The target is the polymerase nucleotidyl transferase domain-containing protein from Cyanophyceae: MRKLDALKLVKSHQEELQKLGVKSLNLFGSVARDQANSQSDVDILVELDESIGFFDFFRIKHYLEDLFQCPVDLGTVDALKEHLRQPILEEAIHVF

The starting binder is a nanobody, numbered sequentially from its first residue: QVQLVESGGGLVQAGDSLRLSCAASGRTFSIKDMAWFRQAPGKEREFVAAINWSSGETYYADSVRGRFTISKDNAKNTVNLRMNSLKSEDTAIYYCAAPEGVIGLGSDRWRELGYWGQGTQVTVSS

A model of the two together, with the target as the first chain:
Amino acid sequence: MRKLDALKLVKSHQEELQKLGVKSLNLFGSVARDQANSQSDVDILVELDESIGFFDFFRIKHYLEDLFQCPVDLGTVDALKEHLRQPILEEAIHVF
Amino acid sequence: QVQLVESGGGLVQAGDSLRLSCAASGRTFSIKDMAWFRQAPGKEREFVAAINWSSGETYYADSVRGRFTISKDNAKNTVNLRMNSLKSEDTAIYYCAAPEGVIGLGSDRWRELGYWGQGTQVTVSS
């Protein structure tokens, strides 16, 4: 998926994602670098409402996978392994 | 802060039922929901079922939907997993988990954060 297409798709669904508990969303990885191919996952960083647990997290993940029609690698910044955090944040593209 | 202890695992035959229990202790009022995960030998840990602590809403992985039932007992601070129609593919260590507001899933980039039990073995022979 091209970076610009991913940005438009997520942005057009912002209100529904916010209803599910997503406070902010960034793309990272191959989509954010505009280097994704048809086999690439979509890599996503989110900031979540404090009330979100496993139940709502899986609902968000599956909503995004349905939206992109491909696997989604999803999590919060603090959930990243420490050595990956800074490199990923440097490439991340803020959507909302 | 929160300690989770699983019980109820064992060796059973295909088609049997088994009930797992997860007891929570410590600062349990901070638990927002609980989930069961499992890990088979040589495989990554996979989601099984989750329950929202306050609403009681449930969510299941497709591989177990219709066969497994997650439930809670707020008075005992326990979450149960009733597993019916067990298959050899259900053989795994089953873990109870509670998130601590920090979650990541989909690859090995993510830390396994939150509270986790030590697991209980379920073995289904054919």
């Amino acid at each position: 998926m091209r970076k610009l297409d991913a940005l438009k798709l997520v942005k057009s669904h912002q209100e529904e994602l916010q209803k599910l508990g997503v406070k902010s969303l960034n793309l990272f990885g191959s989509v954010a670098r505009d280097q994704a191919n048809s086999q690439s996952d979509v890599d996503i960083l989110v900031e979540l409402d404090e009330s979100i647990g496993f139940f709502d997290f899986f609902r968000i993940k599956h909503y995004l996978e349905d939206l992109f029609q491909c696997p989604v690698d999803l999590g919060t910044v603090d959930a990243l392994k420490e050595h990956l955090r800074q490199p990923i944040l440097e490439e991340a593209i803020h959507v909302f | 802060q929160v300690q989770l202890v699983e019980s109820g695992g064992g060796l059973v035959q295909a088609g049997d039922s088994l009930r797992l229990s997860c007891a929570a202790s410590g600062r349990t009022f901070s638990i927002k929901d609980m989930a069961w995960f499992r890990q088979a030998p040589g495989k990554e840990r996979e989601f099984v079922a989750a329950i929202n602590w306050s609403s009681g809403e449930t969510y299941y992985a497709d591989s177990v939907r219709g066969r497994f039932t997650i439930s809670k007992d707020n008075a005992k601070n326990t979450v149960n997993l009733r597993m019916n129609s067990l298959k050899s593919e259900d053989t795994a260590i089953y873990y109870c988990a509670a998130p601590e507001g920090v979650i990541g899933l989909g690859s090995d980039r993510w830390r396994e954060l939150g509270y986790w039990g030590q697991g209980t073995q379920v073995t289904v022979s054919s």

Every structure and every binding outcome described here is computed, and none has been measured in the laboratory.

## Trial 1: P99L

The first mutation replaces Pro99, in the binder's CDR3, with leucine. In the starting design, which is the first running best, Pro99 rests against the target's Phe54.

If the binder is given P99L, it will likely bind the target much worse. The variant has no interface that can be modelled with confidence, so the fate of the contact with Phe54 is unknown. A plausible reason is size: leucine is larger and more flexible than proline, and may not fit where the proline sat. The starting design remains the running best.

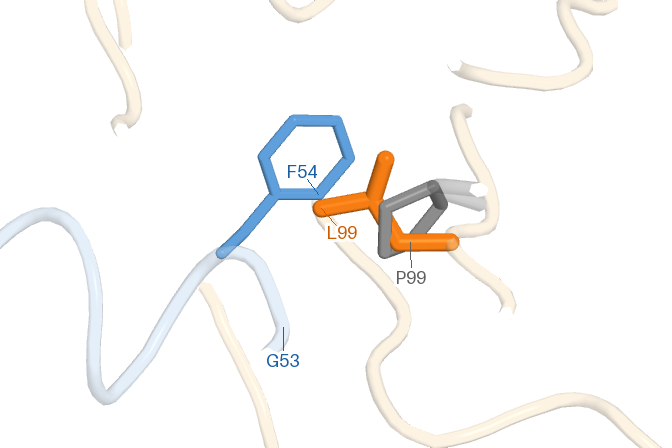
P99L, with the variant laid onto the earlier design's pose: old side chain gray, new one orange, and target residues Gly53 and Phe54 blue. Only one of the repeated predictions is pictured each time, with dashes for its possible hydrogen bonds; the text follows the consensus of the predictions, so the two can differ.

## Trial 2: G104S

Gly104 lies further along CDR3. It comes near the target's Phe57, Leu74, Gly75 and Ala79 but makes only marginal contact with them. The mutation gives this position a small polar side chain.

With G104S, the predicted affinity of the binder for the target stays about where it was. Ser104 makes no lasting contact with the target. Nearby, Leu105 loses its backbone pairing with the target's Leu74, Ser107 loses a backbone hydrogen bond to Asp73, and Arg109 no longer rests on Leu84. These losses would suggest a penalty, so the contacts do not explain the level result. The running best is unchanged.

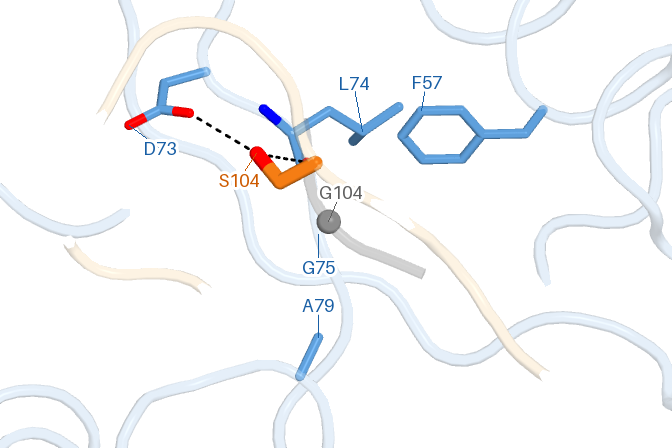
G104S, with target residues Phe57, Asp73, Leu74, Gly75 and Ala79.

## Trial 3: E57Y

Glu57 sits in CDR2 and lies against the target's Phe55. The mutation exchanges a flexible acid for a large aromatic residue.

Against the running best, the E57Y variant is predicted to lose on affinity. Tyr57 leaves Phe55 and turns to the target's Arg59, which it both packs against and hydrogen-bonds. Meanwhile the binder's Tyr59 gives up its packing and its hydrogen bond with the target's His62. The likely reason is bulk: the larger side chain gains one partner while a neighbor loses another. The starting design is kept.

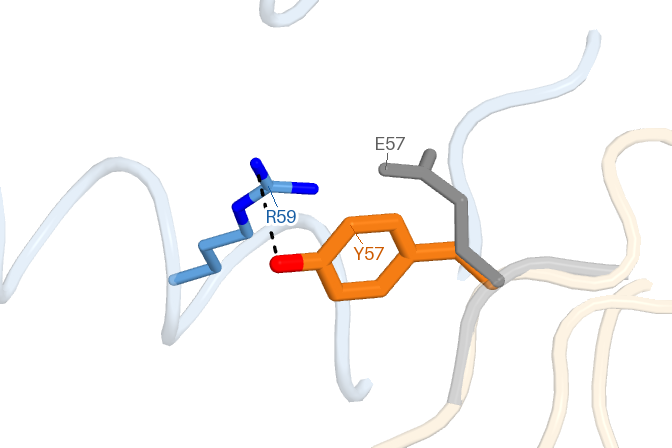
E57Y, with the old binder laid onto the new pose and target residue Arg59 shown.

## Trial 4: R111Q

Arg111, near the end of CDR3, has several roles. Its side chain hydrogen-bonds to the backbone of the target's Asp78, its backbone pairs with that of Ala79, and it packs along Ala79, Leu80 and Lys81. It also sits close to Arg85, which carries the same charge. Glutamine is polar but uncharged.

For R111Q, the predicted effect on binding is null, or close to it. Gln111 keeps the pairing with Ala79 and the packing on all three residues, and its side chain bonds to the backbone of Leu80 instead of Asp78. Elsewhere, the binder's Ala50 loses its contact with Phe55. The trade of one hydrogen bond for another, with most of the packing intact, probably accounts for the balance. The running best does not change.

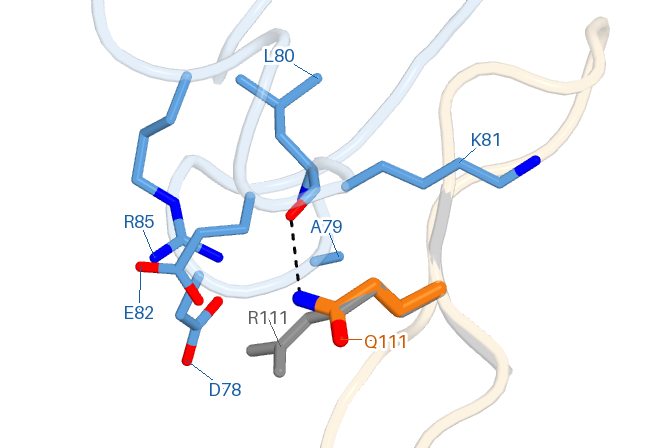
R111Q, with target residues Asp78, Ala79, Leu80, Lys81, Glu82 and Arg85.

## Trial 5: D33N

Asp33 is in CDR1. Its side chain hydrogen-bonds to the backbone of the target's Phe54 and Phe55, and it also packs on Phe54. Asparagine is nearly the same size but has no charge.

D33N seems, by prediction, to diminish affinity severely. No reliable interface emerges for the variant, so its new contacts cannot be described. Because the two residues are so alike in size, the lost negative charge is the likelier cause. The starting design still stands.

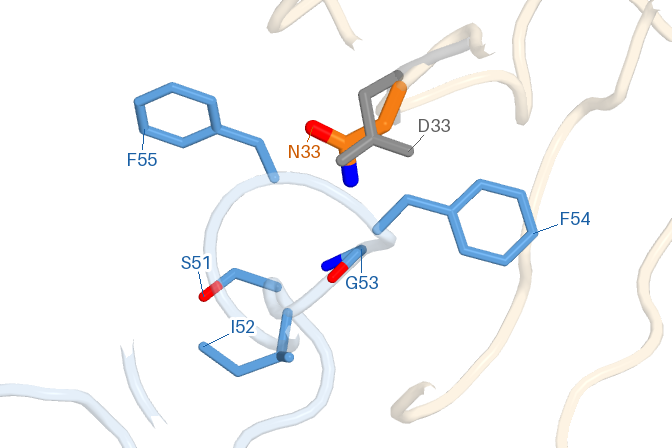
D33N, with the variant laid onto the earlier design's pose and target residues Ser51, Ile52, Gly53, Phe54 and Phe55.

## Trial 6: E57D/V102S

Two mutations arrive together. Glu57, in CDR2, lies against the target's Phe55, and aspartate keeps its charge on a shorter side chain. Val102, in CDR3, packs on the target's Asp78 and Ala79, and serine replaces its greasy surface with a small polar one.

If E57D/V102S is applied to the binder, binding is predicted to go up. Asp57 still rests on Phe55, and Ser102 still touches Asp78 and Ala79. At position 102, a polar residue may suit the charged Asp78 better than valine does. The two mutations are not tested apart, however, so neither can be given the credit. This double mutant becomes the running best.

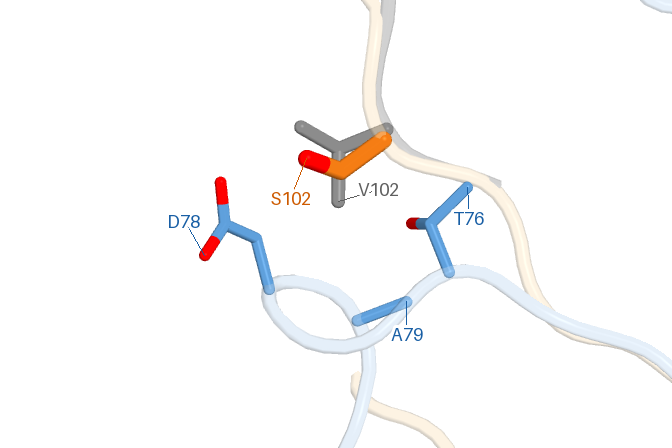
V102S from the double mutant, with target residues Thr76, Asp78 and Ala79.

## Trial 7: D33N

The exchange of Asp33 for asparagine is now made in the new background. Here Asp33 packs on the target's Gly53, Phe54 and Phe55, and its side chain still hydrogen-bonds to the backbone of the two phenylalanines.

If the binder is given D33N, it will likely bind the target worse. This time the interface can be modelled, and Asn33 is left with only a faint touch on Phe54 and Phe55, its hydrogen bonds gone. Around it, the binder's Ala97 loses Phe54, while Pro99 and Ile103 lose Gly53. As before, the missing charge is the probable cause. Asp33 is retained, and the running best stays as it was.

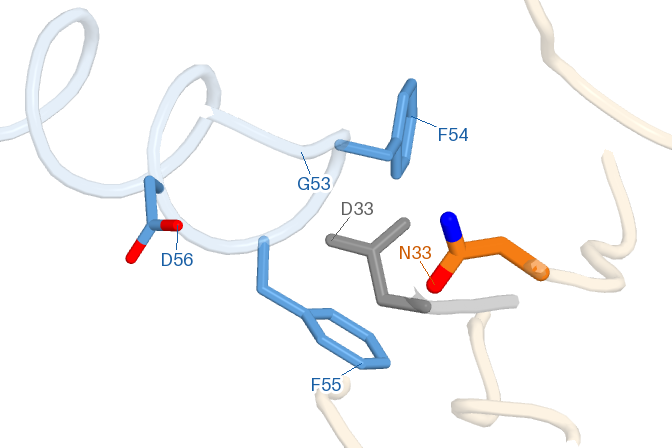
D33N in the new background, with target residues Gly53, Phe54, Phe55 and Asp56.

## Trial 8: Y59D

Tyr59, in CDR2, spreads over the target's Phe55, Phe58 and His62. The mutation puts a short, charged side chain in place of a broad aromatic one.

With Y59D, the predicted affinity of the binder for the target falls. Asp59 still reaches Phe55 but no longer touches Phe58 or His62. A small acid probably cannot replace the aromatic surface that covers this greasy patch. The running best is unchanged.

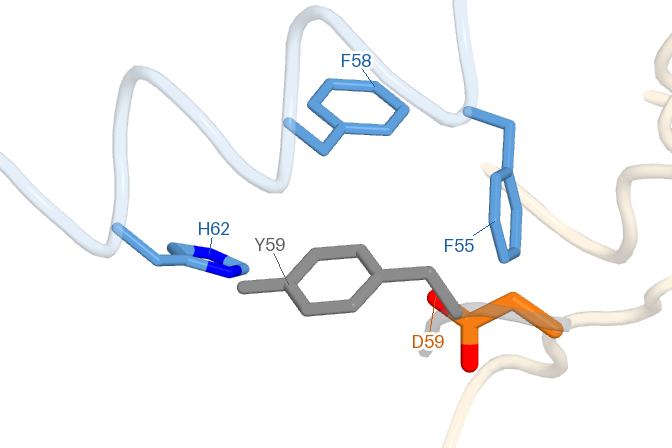
Y59D, with target residues Phe55, Phe58 and His62.

## Trial 9: D57Y

Position 57 now holds the aspartate introduced in Trial 6, which packs on the target's Phe55. The mutation places tyrosine there.

Against the running best, the D57Y variant is predicted to lose heavily on affinity. No dependable interface can be drawn for it, so any contacts of Tyr57 remain unknown. The step from a small acid to a bulky aromatic is again the likely problem, in keeping with the result for E57Y. Asp57 stays in the running best.

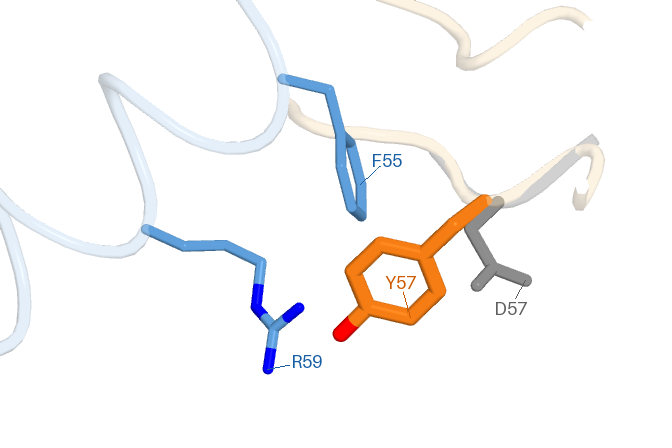
D57Y, with the variant laid onto the earlier design's pose and target residues Phe55 and Arg59.

## Trial 10: D33G/Y59F

This trial pairs two positions already seen. Asp33 packs on the target's Gly53, Phe54 and Phe55 and hydrogen-bonds to the backbone of both phenylalanines, and glycine removes its side chain altogether. Tyr59 covers Phe55, Phe58 and His62, and phenylalanine keeps the ring but drops the hydroxyl.

For D33G/Y59F, the predicted effect on binding is strongly unfavorable. Neither new residue has a trustworthy placement. The loss of the acid at 33 fits the earlier D33N results, but Y59F is never tested alone here, so its share is unknown. The double mutant is set aside.

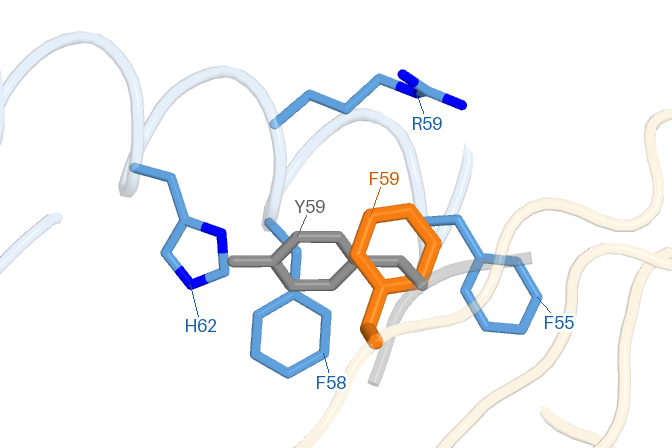
Y59F from the double mutant, with target residues Phe55, Phe58, Arg59 and His62.

## Trial 11: L113I

Leu113 lies at the end of CDR3 and packs on the target's Ala79. Isoleucine has the same number of atoms in a differently branched side chain.

L113I seems, by prediction, to leave affinity nearly intact. Ile113 keeps the contact with Ala79, though the binder's Leu105 lets go of the target's Lys61. Similar size and greasiness probably make the two residues interchangeable here. With no clear gain, the running best keeps Leu113.

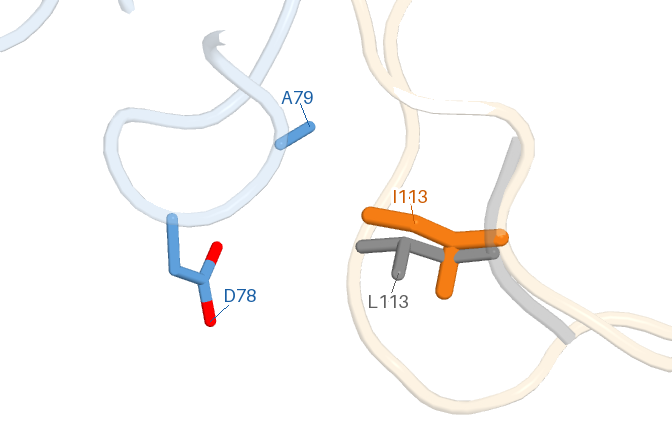
L113I, with target residues Asp78 and Ala79.

## Trial 12: R111D/E112G

Two neighbors in CDR3 change at once. Arg111 hydrogen-bonds through its side chain to the backbone of the target's Asp78, pairs by backbone with Ala79, and packs on Ala79, Leu80 and Lys81, with the like-charged Arg85 nearby. Glu112 has no lasting contact with the target. The replacements are an acid and a glycine.

If R111D/E112G is applied to the binder, binding is predicted to go down. Asp111 keeps the backbone pairing but packs only on Lys81, while Gly112 gains a backbone pairing with Ala79. In the CDRs further off, Asp33, Ala50 and Asn52 all lose contact with Phe55. The shorter side chain at 111 probably covers less of the target, but the effects of the two mutations cannot be separated. The running best stands.

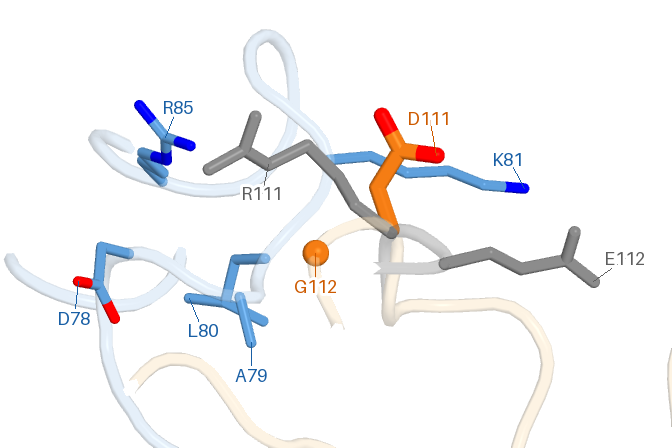
R111D/E112G, with target residues Asp78, Ala79, Leu80, Lys81 and Arg85.

## Trial 13: A97L

Ala97, at the start of CDR3, rests its small side chain on the target's Phe54. Leucine is also greasy but considerably larger.

If the binder is given A97L, it will likely bind the target much worse. The model offers no reliable interface for Leu97. Since both residues are nonpolar, the extra bulk is the more probable cause. Ala97 is kept, and the running best does not move.

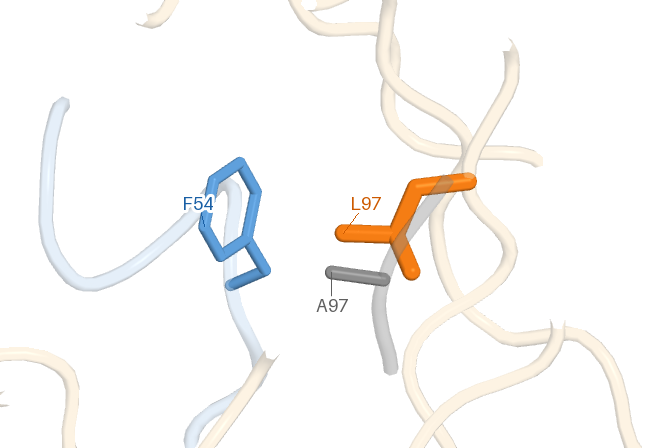
A97L, with target residue Phe54.

## Trial 14: N52R

Asn52, in CDR2, packs on the target's Phe55. Arginine is longer and brings a positive charge.

With N52R, the predicted affinity of the binder for the target rises. Arg52 stays on Phe55 and adds a salt bridge with the target's Asp56, although it also comes near Arg59, which has the same charge. Leu105 loses its contact with Lys61. The new reach to Asp56 is the likely source of the gain. The running best now carries N52R along with E57D and V102S.

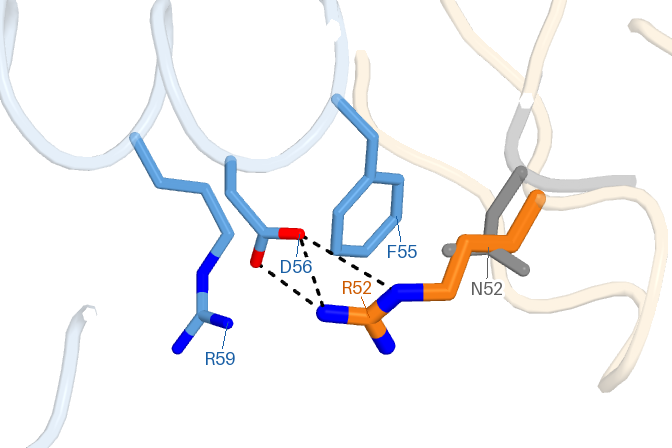
N52R, with target residues Phe55, Asp56 and Arg59.

## Trial 15: G106I

Gly106, in the middle of CDR3, only grazes the target's Asp73. Isoleucine adds a bulky, branched side chain.

Against the running best, the G106I variant is predicted to lose on affinity. Ile106 finds no lasting partner on the target. Leu105 regains Lys61 and Arg109 gains Leu80, but Ser107 loses its backbone hydrogen bond to Asp73 and Arg111 its packing on Leu80. The added bulk may disturb the loop without earning a contact of its own. Gly106 remains.

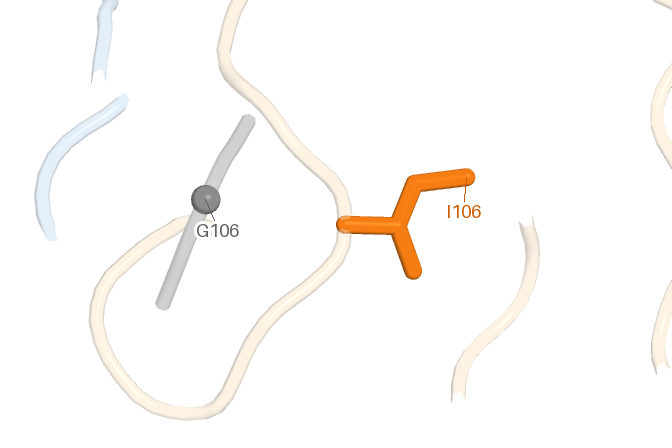
G106I, with the old binder laid onto the new pose; no target residue is close enough to be drawn.

## Trial 16: D108R

Asp108, also in CDR3, uses its backbone to hydrogen-bond to the target's Lys81. The mutation reverses the charge of its side chain.

For D108R, the predicted effect on binding is favorable. Arg108 keeps the same backbone bond, and Ser107 now makes one to Lys81 too. Against this, Asp33 loses its packing on Phe55, and Ser102 its packing on Asp78 and Ala79. The side chain of Arg108 has no clear partner on the target, so the contacts leave the gain unexplained. D108R joins the running best.

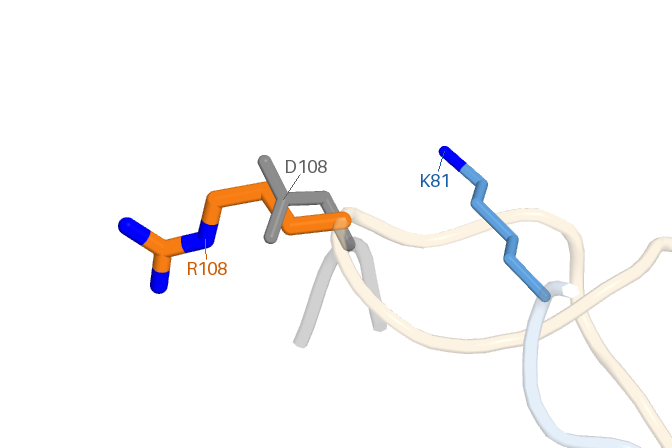
D108R, with target residue Lys81.

## Trial 17: L105K

Leu105, in CDR3, packs on the target's Phe58. Lysine is long as well, but ends in a positive charge.

L105K seems, by prediction, to diminish affinity severely. The binder shifts on the target, and Lys105 now packs on Glu50 and forms a salt bridge with it. Asp33 gains Phe55, Ile103 gains the target's Ile52, and Trp110 gains Phe58. In return, Ala50 loses Phe54, Ser102 loses a hydrogen bond to Asp78, and Ser107 loses its backbone bond to Lys81. The new salt bridge evidently does not compensate, perhaps because a charged residue is a poor substitute for leucine against Phe58. The running best keeps Leu105.

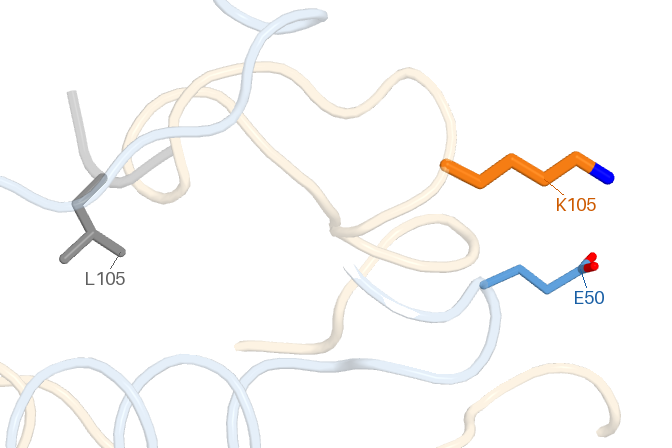
L105K, with the old binder laid onto the new pose and target residue Glu50.

## Trial 18: S107T

Ser107 touches the target through its backbone, which hydrogen-bonds to Lys81. Threonine keeps the hydroxyl and adds a methyl group.

If S107T is applied to the binder, binding is predicted to stay roughly flat. Thr107 has no lasting contact with the target, so the backbone bond disappears without a visible cost. That bond probably contributes little. Ser107 is retained in the running best.

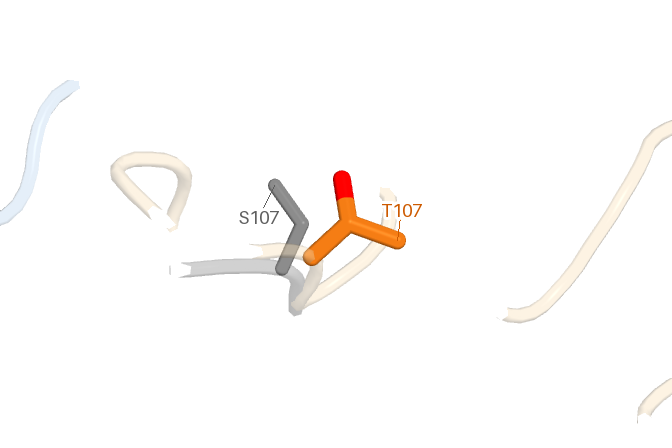
S107T; no target residue is close enough to be drawn.

## Trial 19: R52Q

Arg52, introduced in Trial 14, packs on the target's Phe55 and forms a salt bridge with Asp56, close to the like-charged Arg59. Glutamine is polar and fairly long but neutral.

If the binder is given R52Q, it will likely bind the target about equally well. Gln52 stays on Phe55 and replaces the salt bridge with a hydrogen bond to Asp56, while Ser107 loses its backbone bond to Lys81. A polar link to Asp56 may be enough, with or without full charge. The running best keeps Arg52.

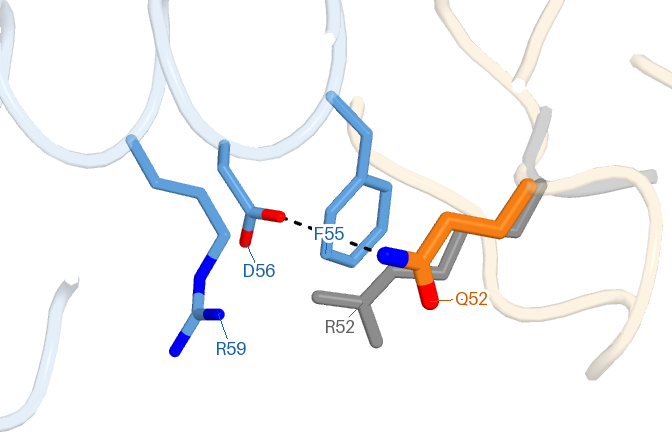
R52Q, with target residues Phe55, Asp56 and Arg59.

## The final design

The overall best is the design reached in Trial 16, which carries N52R/E57D/V102S/D108R. It is predicted to bind far better than the starting nanobody, and its interface is modelled with confidence.

The final binder: QVQLVESGGGLVQAGDSLRLSCAASGRTFSIKDMAWFRQAPGKEREFVAAIRWSSGDTYYADSVRGRFTISKDNAKNTVNLRMNSLKSEDTAIYYCAAPEGSIGLGSRRWRELGYWGQGTQVTVSS

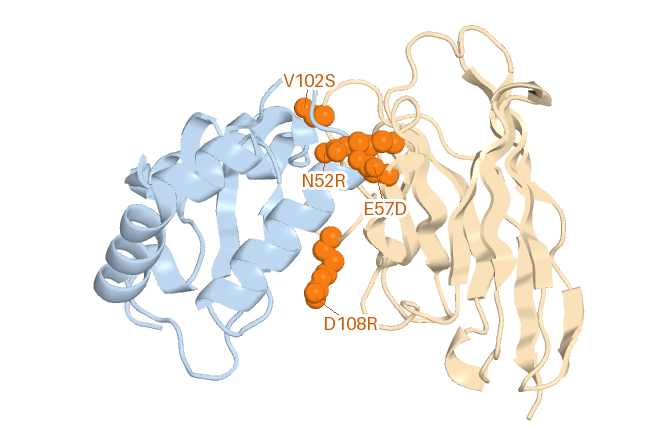
The whole final complex, with the target pale blue, the binder pale orange, and the side chains that differ from the start as orange spheres.

## What this target wants from a binder

The center of the site is a greasy ridge on the target, Phe54, Phe55 and Phe58, and the predictions favor meeting it with closely fitted side chains. Ala97 and Pro99 sit against Phe54, and leucine at either position is predicted to be very costly, so compact residues are the safer choice. Tyr59 covers Phe55, Phe58 and His62. An acid there is predicted to do worse, while phenylalanine remains unjudged because it came only with D33G. Leu105 should stay greasy, since lysine fares badly even with a salt bridge to Glu50.

Around that ridge, polar groups have specific jobs. Position 33 wants aspartate, whose side chain bonds to the backbone of Phe54 and Phe55; asparagine is predicted to be worse in both backgrounds. Position 57 favors a small or flexible acid over tyrosine, which loses whether it replaces glutamate or aspartate. Position 52 favors a longer polar side chain that reaches Asp56, and arginine and glutamine look equivalent.

CDR3 is more mixed. Gly106 is best left without a bulky side chain. Position 111 accepts arginine or glutamine, but the acid tested there came with E112G, so its own cost is uncertain. Position 113 accepts leucine or isoleucine, and positions 104 and 107 tolerate the small changes tried. Arginine at 108 is favored for reasons the contacts do not show, and serine at 102 is unproven on its own because it arrived with E57D. Arg109, which forms salt bridges with Asp43 and Asp73, and Trp110, which has the broadest set of contacts, are never varied. Their importance is inferred from the model alone, and keeping them is the cautious course.